# Nanobody substitutions against an Amycolatopsis acyl carrier protein

Target, an acyl carrier protein from Amycolatopsis: MSTTEEQVRTLLIEKLRVKPDALGADVTLEELSFDSLVLIELSLLLEKRFGIRLAEGELTGEHSIAGVAELVDGKEAAVR

Starting nanobody (both chains are numbered sequentially, without an antibody numbering scheme): EVQLVESGGGLVQAGGSLRLSCAASGFPSSNYPMYWYRQAPGKEREWVAAIYRSGRTVYADSVKGRFTISRDNSKNTVYLQMNSLKPEDTAVYYCNVGEFPGVGGEEDYWGQGTQVTVSS

This is the structural model for those sequences.
């Protein structure tokens, strides 16, 4: 599990109150029943935590937690 | 009003089987991850199993291969099939739906629990 993936997991648990016991890296946001409002909230949390910008629709319910981490990593590399 | 009602607990000998039910009302349970937890006397509540919206299931290591979570959407009900029961499975079993946005659900919903007692 990458450091970014660990940080994404922590945001989900602490800020969005996702249950940690069943939260694997391949669980998708859709499987957690994230709707559009929760996806927007998560996008804002990621932007703040990682100093990145996410366009509307870049973060989707089809992303796994690992997929979110990959998205963040790609955005962090581009900002440099 | 969201309600969860567990049933199917009882006394069973080691090696036996039980099927627990969690009847949900007030929301379409198939749209949300649903969970089973258990709490033995004097211990912290521990996670047992989850079923996600997709139907994918996950289990704690202590029950993997012995317990099966499932759902029947036509009955708005989640089940826990428990096979090869051991005395250490003795606990009150709770079903749970976590917080979900858009319904004022800033808190978890839990059932009242059903007692499972496994004798040796």

All structures and outcomes described here were computed by a predictive model, and none was measured experimentally.

## 1. Asn96Glu

Asn96Glu, in CDR3 of the nanobody, ranked worse than the starting design. The substitution replaced a neutral amide with a longer, negatively charged side chain. Neither sequence could be placed reliably on the target, so there were no contacts to explain the difference. The starting design remained the incumbent.

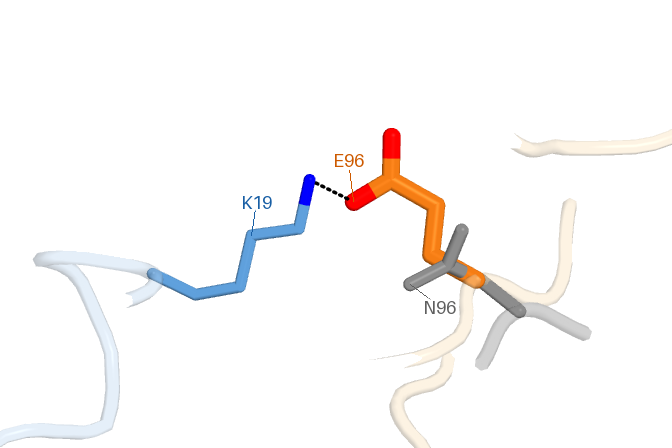
Asn96Glu near target Lys19, with the old side chain in gray, the new one in orange and target residues in blue. Only one of the repeated predictions is pictured each time, with dashes for its possible hydrogen bonds; some don't hold up in repeat predictions, and the text doesn't count them.

## 2. Arg56Leu

The CDR2 substitution Arg56Leu reduced predicted binding. It removed a positive charge in favor of a branched hydrocarbon. The binding mode was as uncertain as before, leaving the cause unknown, and arginine was retained.

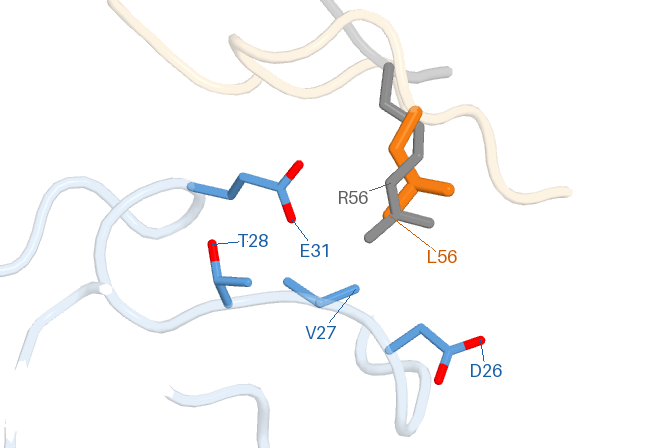
Arg56Leu with target Asp26, Val27, Thr28 and Glu31.

## 3. Arg56Tyr

Arg56Tyr also gave a poorer predicted binder than the starting design. An aromatic ring with a hydroxyl can both pack and hydrogen-bond, but no dependable complex emerged in which to assess either role. The candidate was set aside.

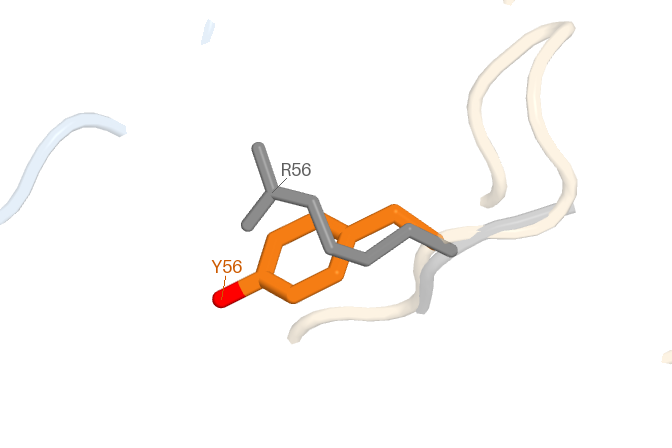
Arg56Tyr, with the old binder overlaid on the new pose and no target residue close enough to be drawn.

## 4. Tyr52Gln

With Tyr52Gln in CDR2, the nanobody was predicted to bind worse. A broad ring gave way to a flexible polar side chain, but the position of the nanobody on the target remained unresolved, so no particular interaction could be blamed. Tyr52 was kept.

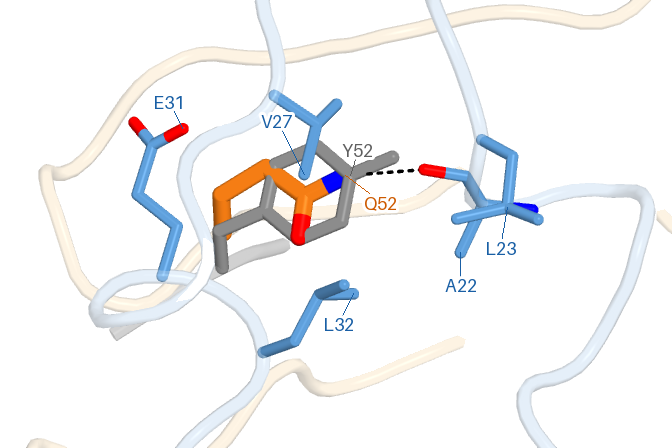
Tyr52Gln with target Ala22, Leu23, Val27, Glu31 and Leu32.

## 5. Phe100Tyr

Phe100Tyr, in CDR3, improved predicted binding and became the incumbent. Unlike the phenylalanine version, this candidate adopted a well-defined pose, in which Tyr100 hydrogen-bonded to the backbone of target Leu32 and lay against target Ser33.

The two side chains differ by a single hydroxyl. That group plausibly helped fix the ring against this target loop, since a backbone hydrogen bond adds a directional constraint that packing alone lacks.

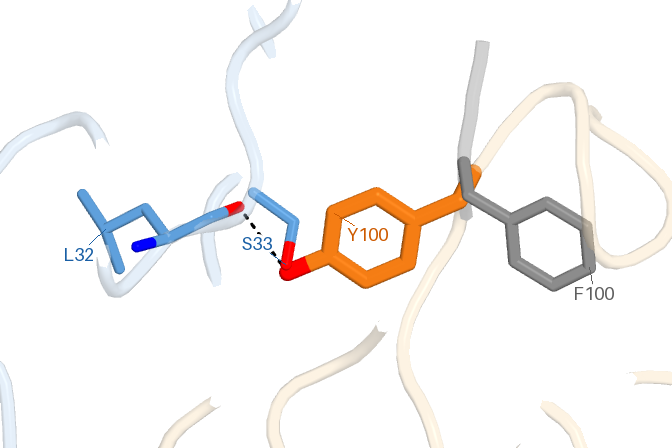
Phe100Tyr with target Leu32 and Ser33.

## 6. Asn31Ser/Tyr35Arg/Ser54Thr/Arg56Lys

The candidate carrying Asn31Ser/Tyr35Arg/Ser54Thr/Arg56Lys was expected to be a much weaker binder, and it no longer had a reliable pose. In the incumbent, all four positions touched the target. In CDR1, Asn31 made a backbone hydrogen bond to target Ser33, and Tyr35 rested against target Lys19. In CDR2, Ser54 packed against and hydrogen-bonded to target Glu31, while Arg56 formed salt bridges with target Asp26 and Glu31.

An arginine at 35 may have been repelled by the target lysine, and the CDR2 changes may have disturbed the geometry around the acidic residues. The effects could not be separated, and none of the four was carried forward.

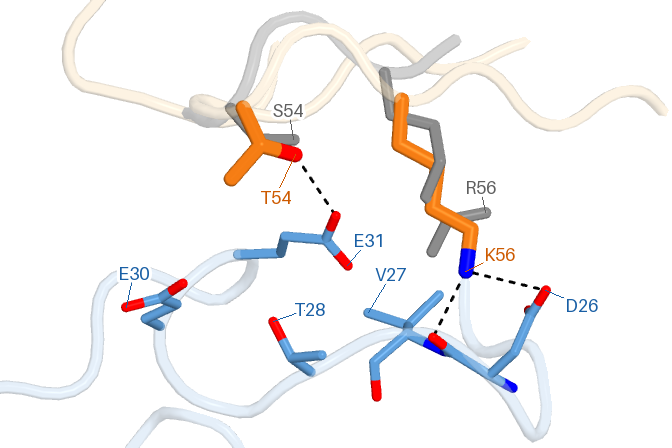
Ser54Thr and Arg56Lys with target Asp26, Val27, Thr28, Glu30 and Glu31.

## 7. Pro33Thr/Gly98Ser/Pro101Leu/Glu106Val

Pro33Thr/Gly98Ser/Pro101Leu/Glu106Val was predicted to bind far better, and all four substitutions entered the incumbent. In CDR1, Pro33 had packed against target Leu32, whereas Thr33 hydrogen-bonded to the backbone of target Glu31. In CDR3, Gly98 had only grazed target Lys19, and Ser98 formed a hydrogen bond with it. Neither Pro101 nor Glu106 had made a persistent contact. Leu101 now brushed target Val38 and Glu41, and Val106 packed against target Arg17.

Other nanobody residues shifted as well. Tyr32 gained packing with target Ser33, Arg53 with target Glu31, and Tyr100 with target Arg17. Packing was lost between Tyr37 and target Lys19 and between Glu99 and target Arg17, and Tyr100 gave up its bond to the target Leu32 backbone.

The small hydroxyl side chains supplied hydrogen-bonding groups that proline and glycine lack, and valine could suit the hydrocarbon stretch of an arginine. Removing two prolines may also have let the loops settle differently. The gain could be credited only to the set as a whole.

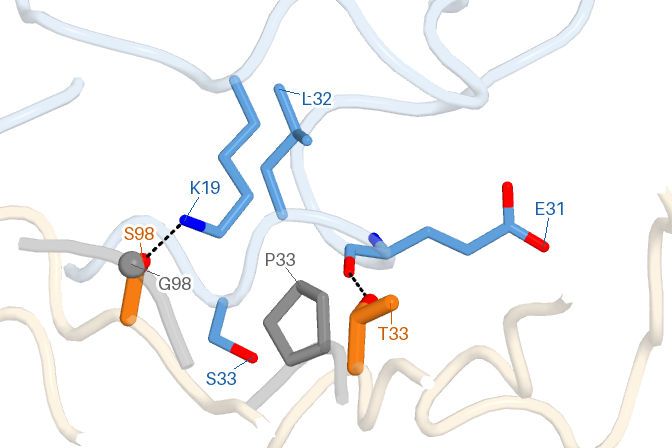
Pro33Thr and Gly98Ser with target Lys19, Glu31, Leu32 and Ser33.

## 8. Asn31Leu

Predicted binding was essentially unchanged by Asn31Leu in CDR1. Both residues made the same backbone hydrogen bond to target Ser33. Because that bond used the nanobody main chain, it presumably mattered little whether the side chain was polar or hydrophobic. The incumbent kept Asn31.

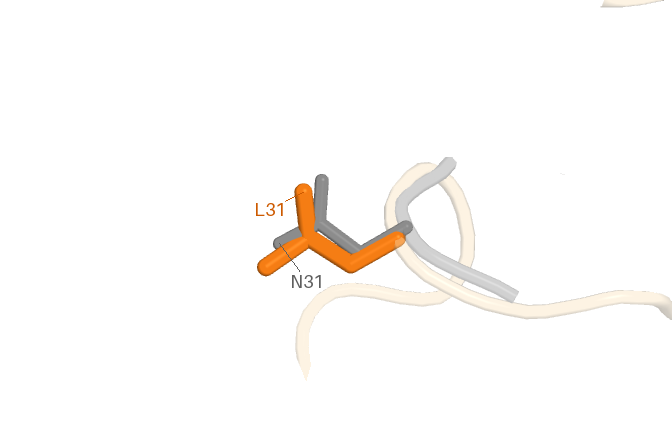
Asn31Leu, with no target residue near enough to be shown.

## 9. Val106Leu

Val106Leu, in CDR3, ranked worse and was not adopted. Leucine packed against target Arg17 just as valine had, so the contacts did not account for the decline. The shorter, beta-branched valine may have fitted the site or supported the loop better.

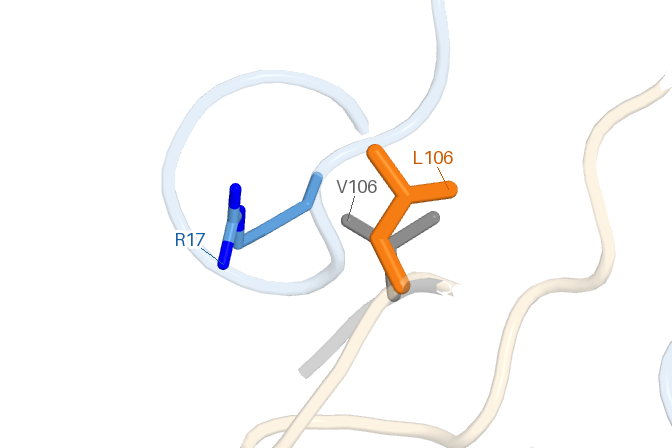
Val106Leu with target Arg17.

## 10. Arg53Tyr

The CDR2 substitution Arg53Tyr produced a much poorer predicted binder. Tyrosine preserved the packing that arginine had made with target Glu30 and Glu31, but two contacts disappeared elsewhere: nanobody Tyr32 no longer lay against target Ser33, and nanobody Ser98 lost its hydrogen bond to target Lys19.

A positive charge probably suited the two neighboring glutamates even without a salt bridge. The rigid ring may also have displaced the nanobody enough to affect its other loops. Arg53 stayed.

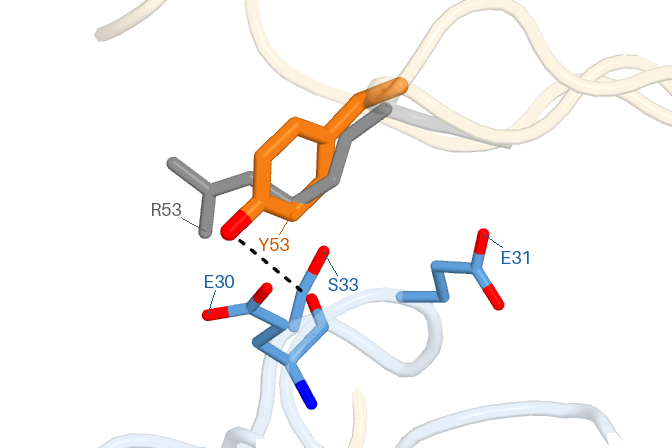
Arg53Tyr with target Glu30, Glu31 and Ser33.

## 11. Gly102Asp

Gly102Asp, in CDR3, sharply reduced predicted binding and was rejected. Glycine had lightly touched target Lys15, Leu16, Val38 and Glu41, while aspartate made similarly faint contact with target Leu37, Val38 and Glu41. The adjacent nanobody Val103 stopped packing against target Glu41. Nanobody Tyr32 and Ser98 also lost their contacts with target Ser33 and Lys19, respectively.

A carboxylate was likely a poor match for a helical surface made of hydrophobic residues and a glutamate. Glycine may additionally have allowed a close approach or a backbone turn that aspartate could not reproduce.

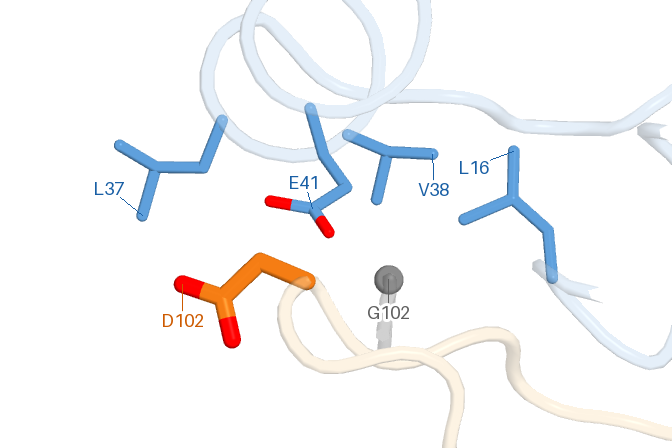
Gly102Asp with target Leu16, Leu37, Val38 and Glu41.

## 12. Arg56Leu

Introduced into the current incumbent, Arg56Leu was predicted to bind better and was carried forward. Arginine had formed salt bridges with target Asp26 and Glu31, and leucine made no lasting contact with the target. However, the neighboring CDR2 residues Arg53 and Ser54 each gained a backbone hydrogen bond to target Glu31.

One interpretation was that removing the long arginine allowed the loop backbone to engage that glutamate, outweighing the lost ion pairs. The same substitution had ranked worse in the starting design, so any such benefit apparently depended on the substitutions acquired since then.

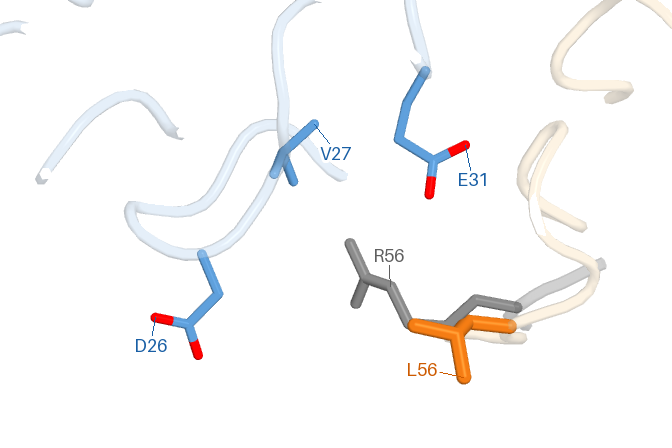
Arg56Leu with target Asp26, Val27 and Glu31.

## 13. Tyr100Trp

The Tyr100Trp candidate was expected to be a weaker binder than the incumbent. In CDR3, tyrosine had packed among target Arg17, Val18, Leu32 and Phe34 and hydrogen-bonded to the backbone of target Lys19. Tryptophan instead bonded to the backbone of target Leu16 and Arg17 and packed against target Val18, Ser33, Phe34 and Val38.

Elsewhere, nanobody Tyr35 gained packing with target Ala22, Tyr37 a hydrogen bond to target Lys19, and Arg53 one to the target Glu30 backbone. In exchange, CDR1 lost the contacts of Asn31 and Tyr32 with target Ser33 and the bond from Thr33 to the target Glu31 backbone. The larger ring seemed to be accommodated at the expense of CDR1, and Tyr100 was retained.

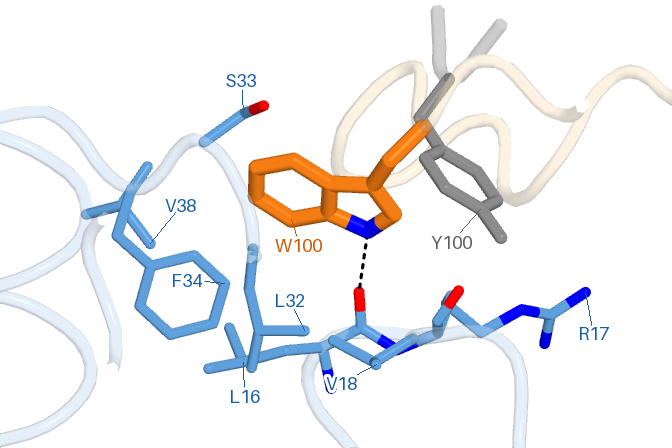
Tyr100Trp with target Leu16, Arg17, Val18, Leu32, Ser33, Phe34 and Val38, the old binder being overlaid on the new pose.

## 14. Tyr35Thr/Ser98Arg/Leu101Tyr/Asp108Glu

Tyr35Thr/Ser98Arg/Leu101Tyr/Asp108Glu ranked far worse, and the nanobody took up a different pose. In the incumbent, target Lys19 was held by packing from Tyr35 in CDR1, a hydrogen bond from Ser98 and a salt bridge from Asp108, both in CDR3. In the candidate, Thr35 lay against target Leu37, Arg98 paired with target Asp35, and Glu108 had no stable partner. Position 101 went from marginal contact with target Val38 and Glu41 to marginal contact with target Lys19.

Altering several partners of the lysine at once probably removed an anchor for the original pose, and the new salt bridge did not compensate. No single substitution could be held responsible, and the incumbent stood.

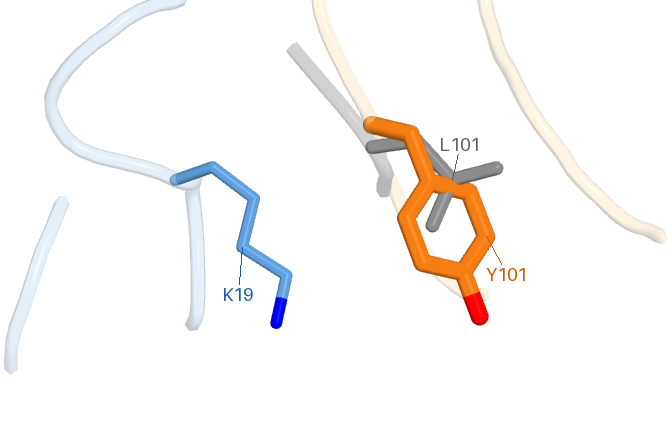
Leu101Tyr with target Lys19, the old binder being overlaid on the new pose.

## 15. Val103Phe

Val103Phe, in CDR3, left predicted binding about the same. Either residue packed against target Glu41 and made a backbone hydrogen bond to it. The ring added no new partner, suggesting that main-chain placement mattered more here than side-chain size. Valine was kept.

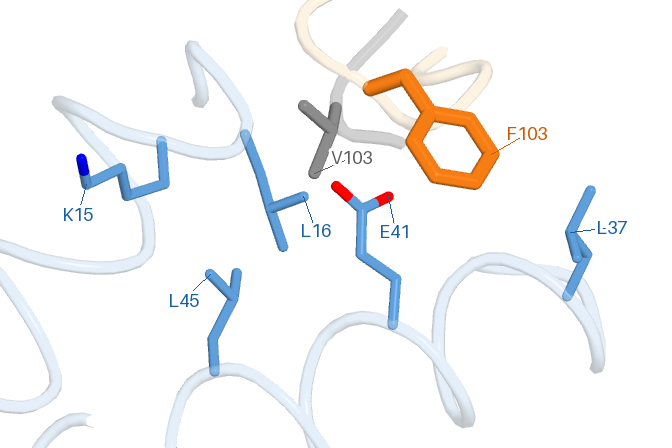
Val103Phe with target Lys15, Leu16, Leu37, Glu41 and Leu45.

## 16. Tyr35Trp

With Tyr35Trp in CDR1, the nanobody was predicted to bind much worse. Tyrosine had packed against target Lys19, and tryptophan extended this to target Asp21 and Ala22. At the same time, nanobody Tyr52 lost its packing with target Ala22. The bulkier ring may have crowded its neighbor away from the target loop, so that broader contact at one position came with a poorer overall fit. The incumbent was unchanged.

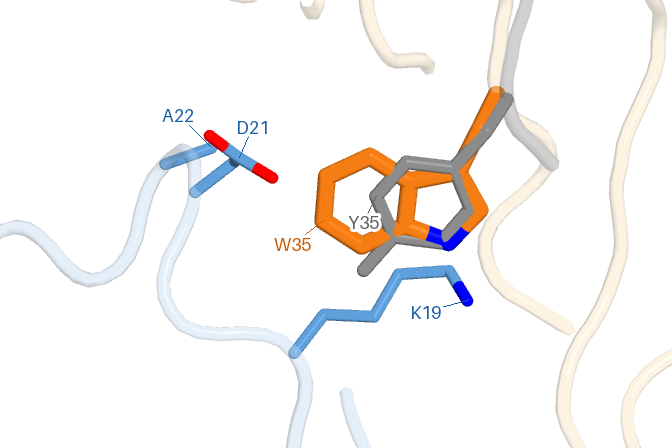
Tyr35Trp with target Lys19, Asp21 and Ala22.

## Final design and target preferences

The best design was candidate 12, carrying Pro33Thr/Arg56Leu/Gly98Ser/Phe100Tyr/Pro101Leu/Glu106Val. It was predicted to bind far better than the starting nanobody, with a confidently modelled interface.

Final sequence: EVQLVESGGGLVQAGGSLRLSCAASGFPSSNYTMYWYRQAPGKEREWVAAIYRSGLTVYADSVKGRFTISRDNSKNTVYLQMNSLKPEDTAVYYCNVSEYLGVGGVEDYWGQGTQVTVSS

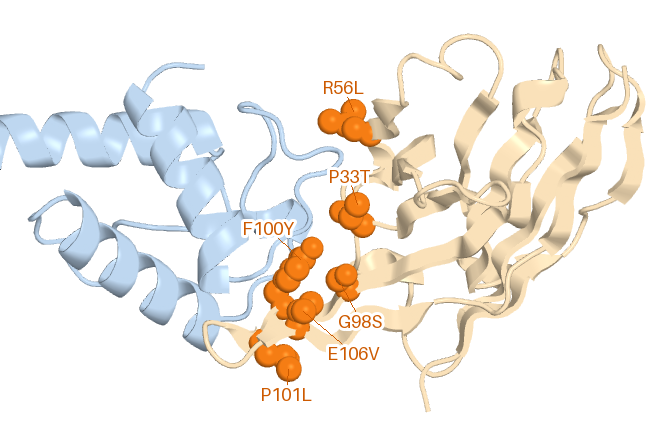
The final complex, with the target in pale blue, the nanobody in pale orange and side chains that differ from the start as orange spheres.

The predictions favored surrounding target Lys19 with complementary nanobody groups: an aromatic ring at Tyr35, neutral hydrogen-bonding side chains at Asn96 and Ser98, and a carboxylate at Asp108. Beside them, framework Tyr37 packed against target Lys19 and Asp21 and hydrogen-bonded to the latter. Framework Trp47 covered target Asp21 and Ala22, and Tyr52 and Val58 in CDR2 also met that alanine.

Target Glu31 was a second focus, engaged by hydrogen bonds from the small hydroxyl-bearing Thr33 and Ser54 and from the CDR2 backbone. Arginine was favored over tyrosine at 53, and leucine over arginine at 56 once the rest of the interface was in place. In CDR3, tyrosine at 100 combined hydrophobic packing with a bond to the target backbone, and a compact valine at 106 suited target Arg17. Positions 31 and 103, which bonded through their main chains, tolerated the alternatives tested singly.

The predictions disfavored enlarging Tyr35 or Tyr100 to tryptophan, lengthening Val106 to leucine, replacing Gly102 with an acid near target Glu41, and changing several partners of target Lys19 together.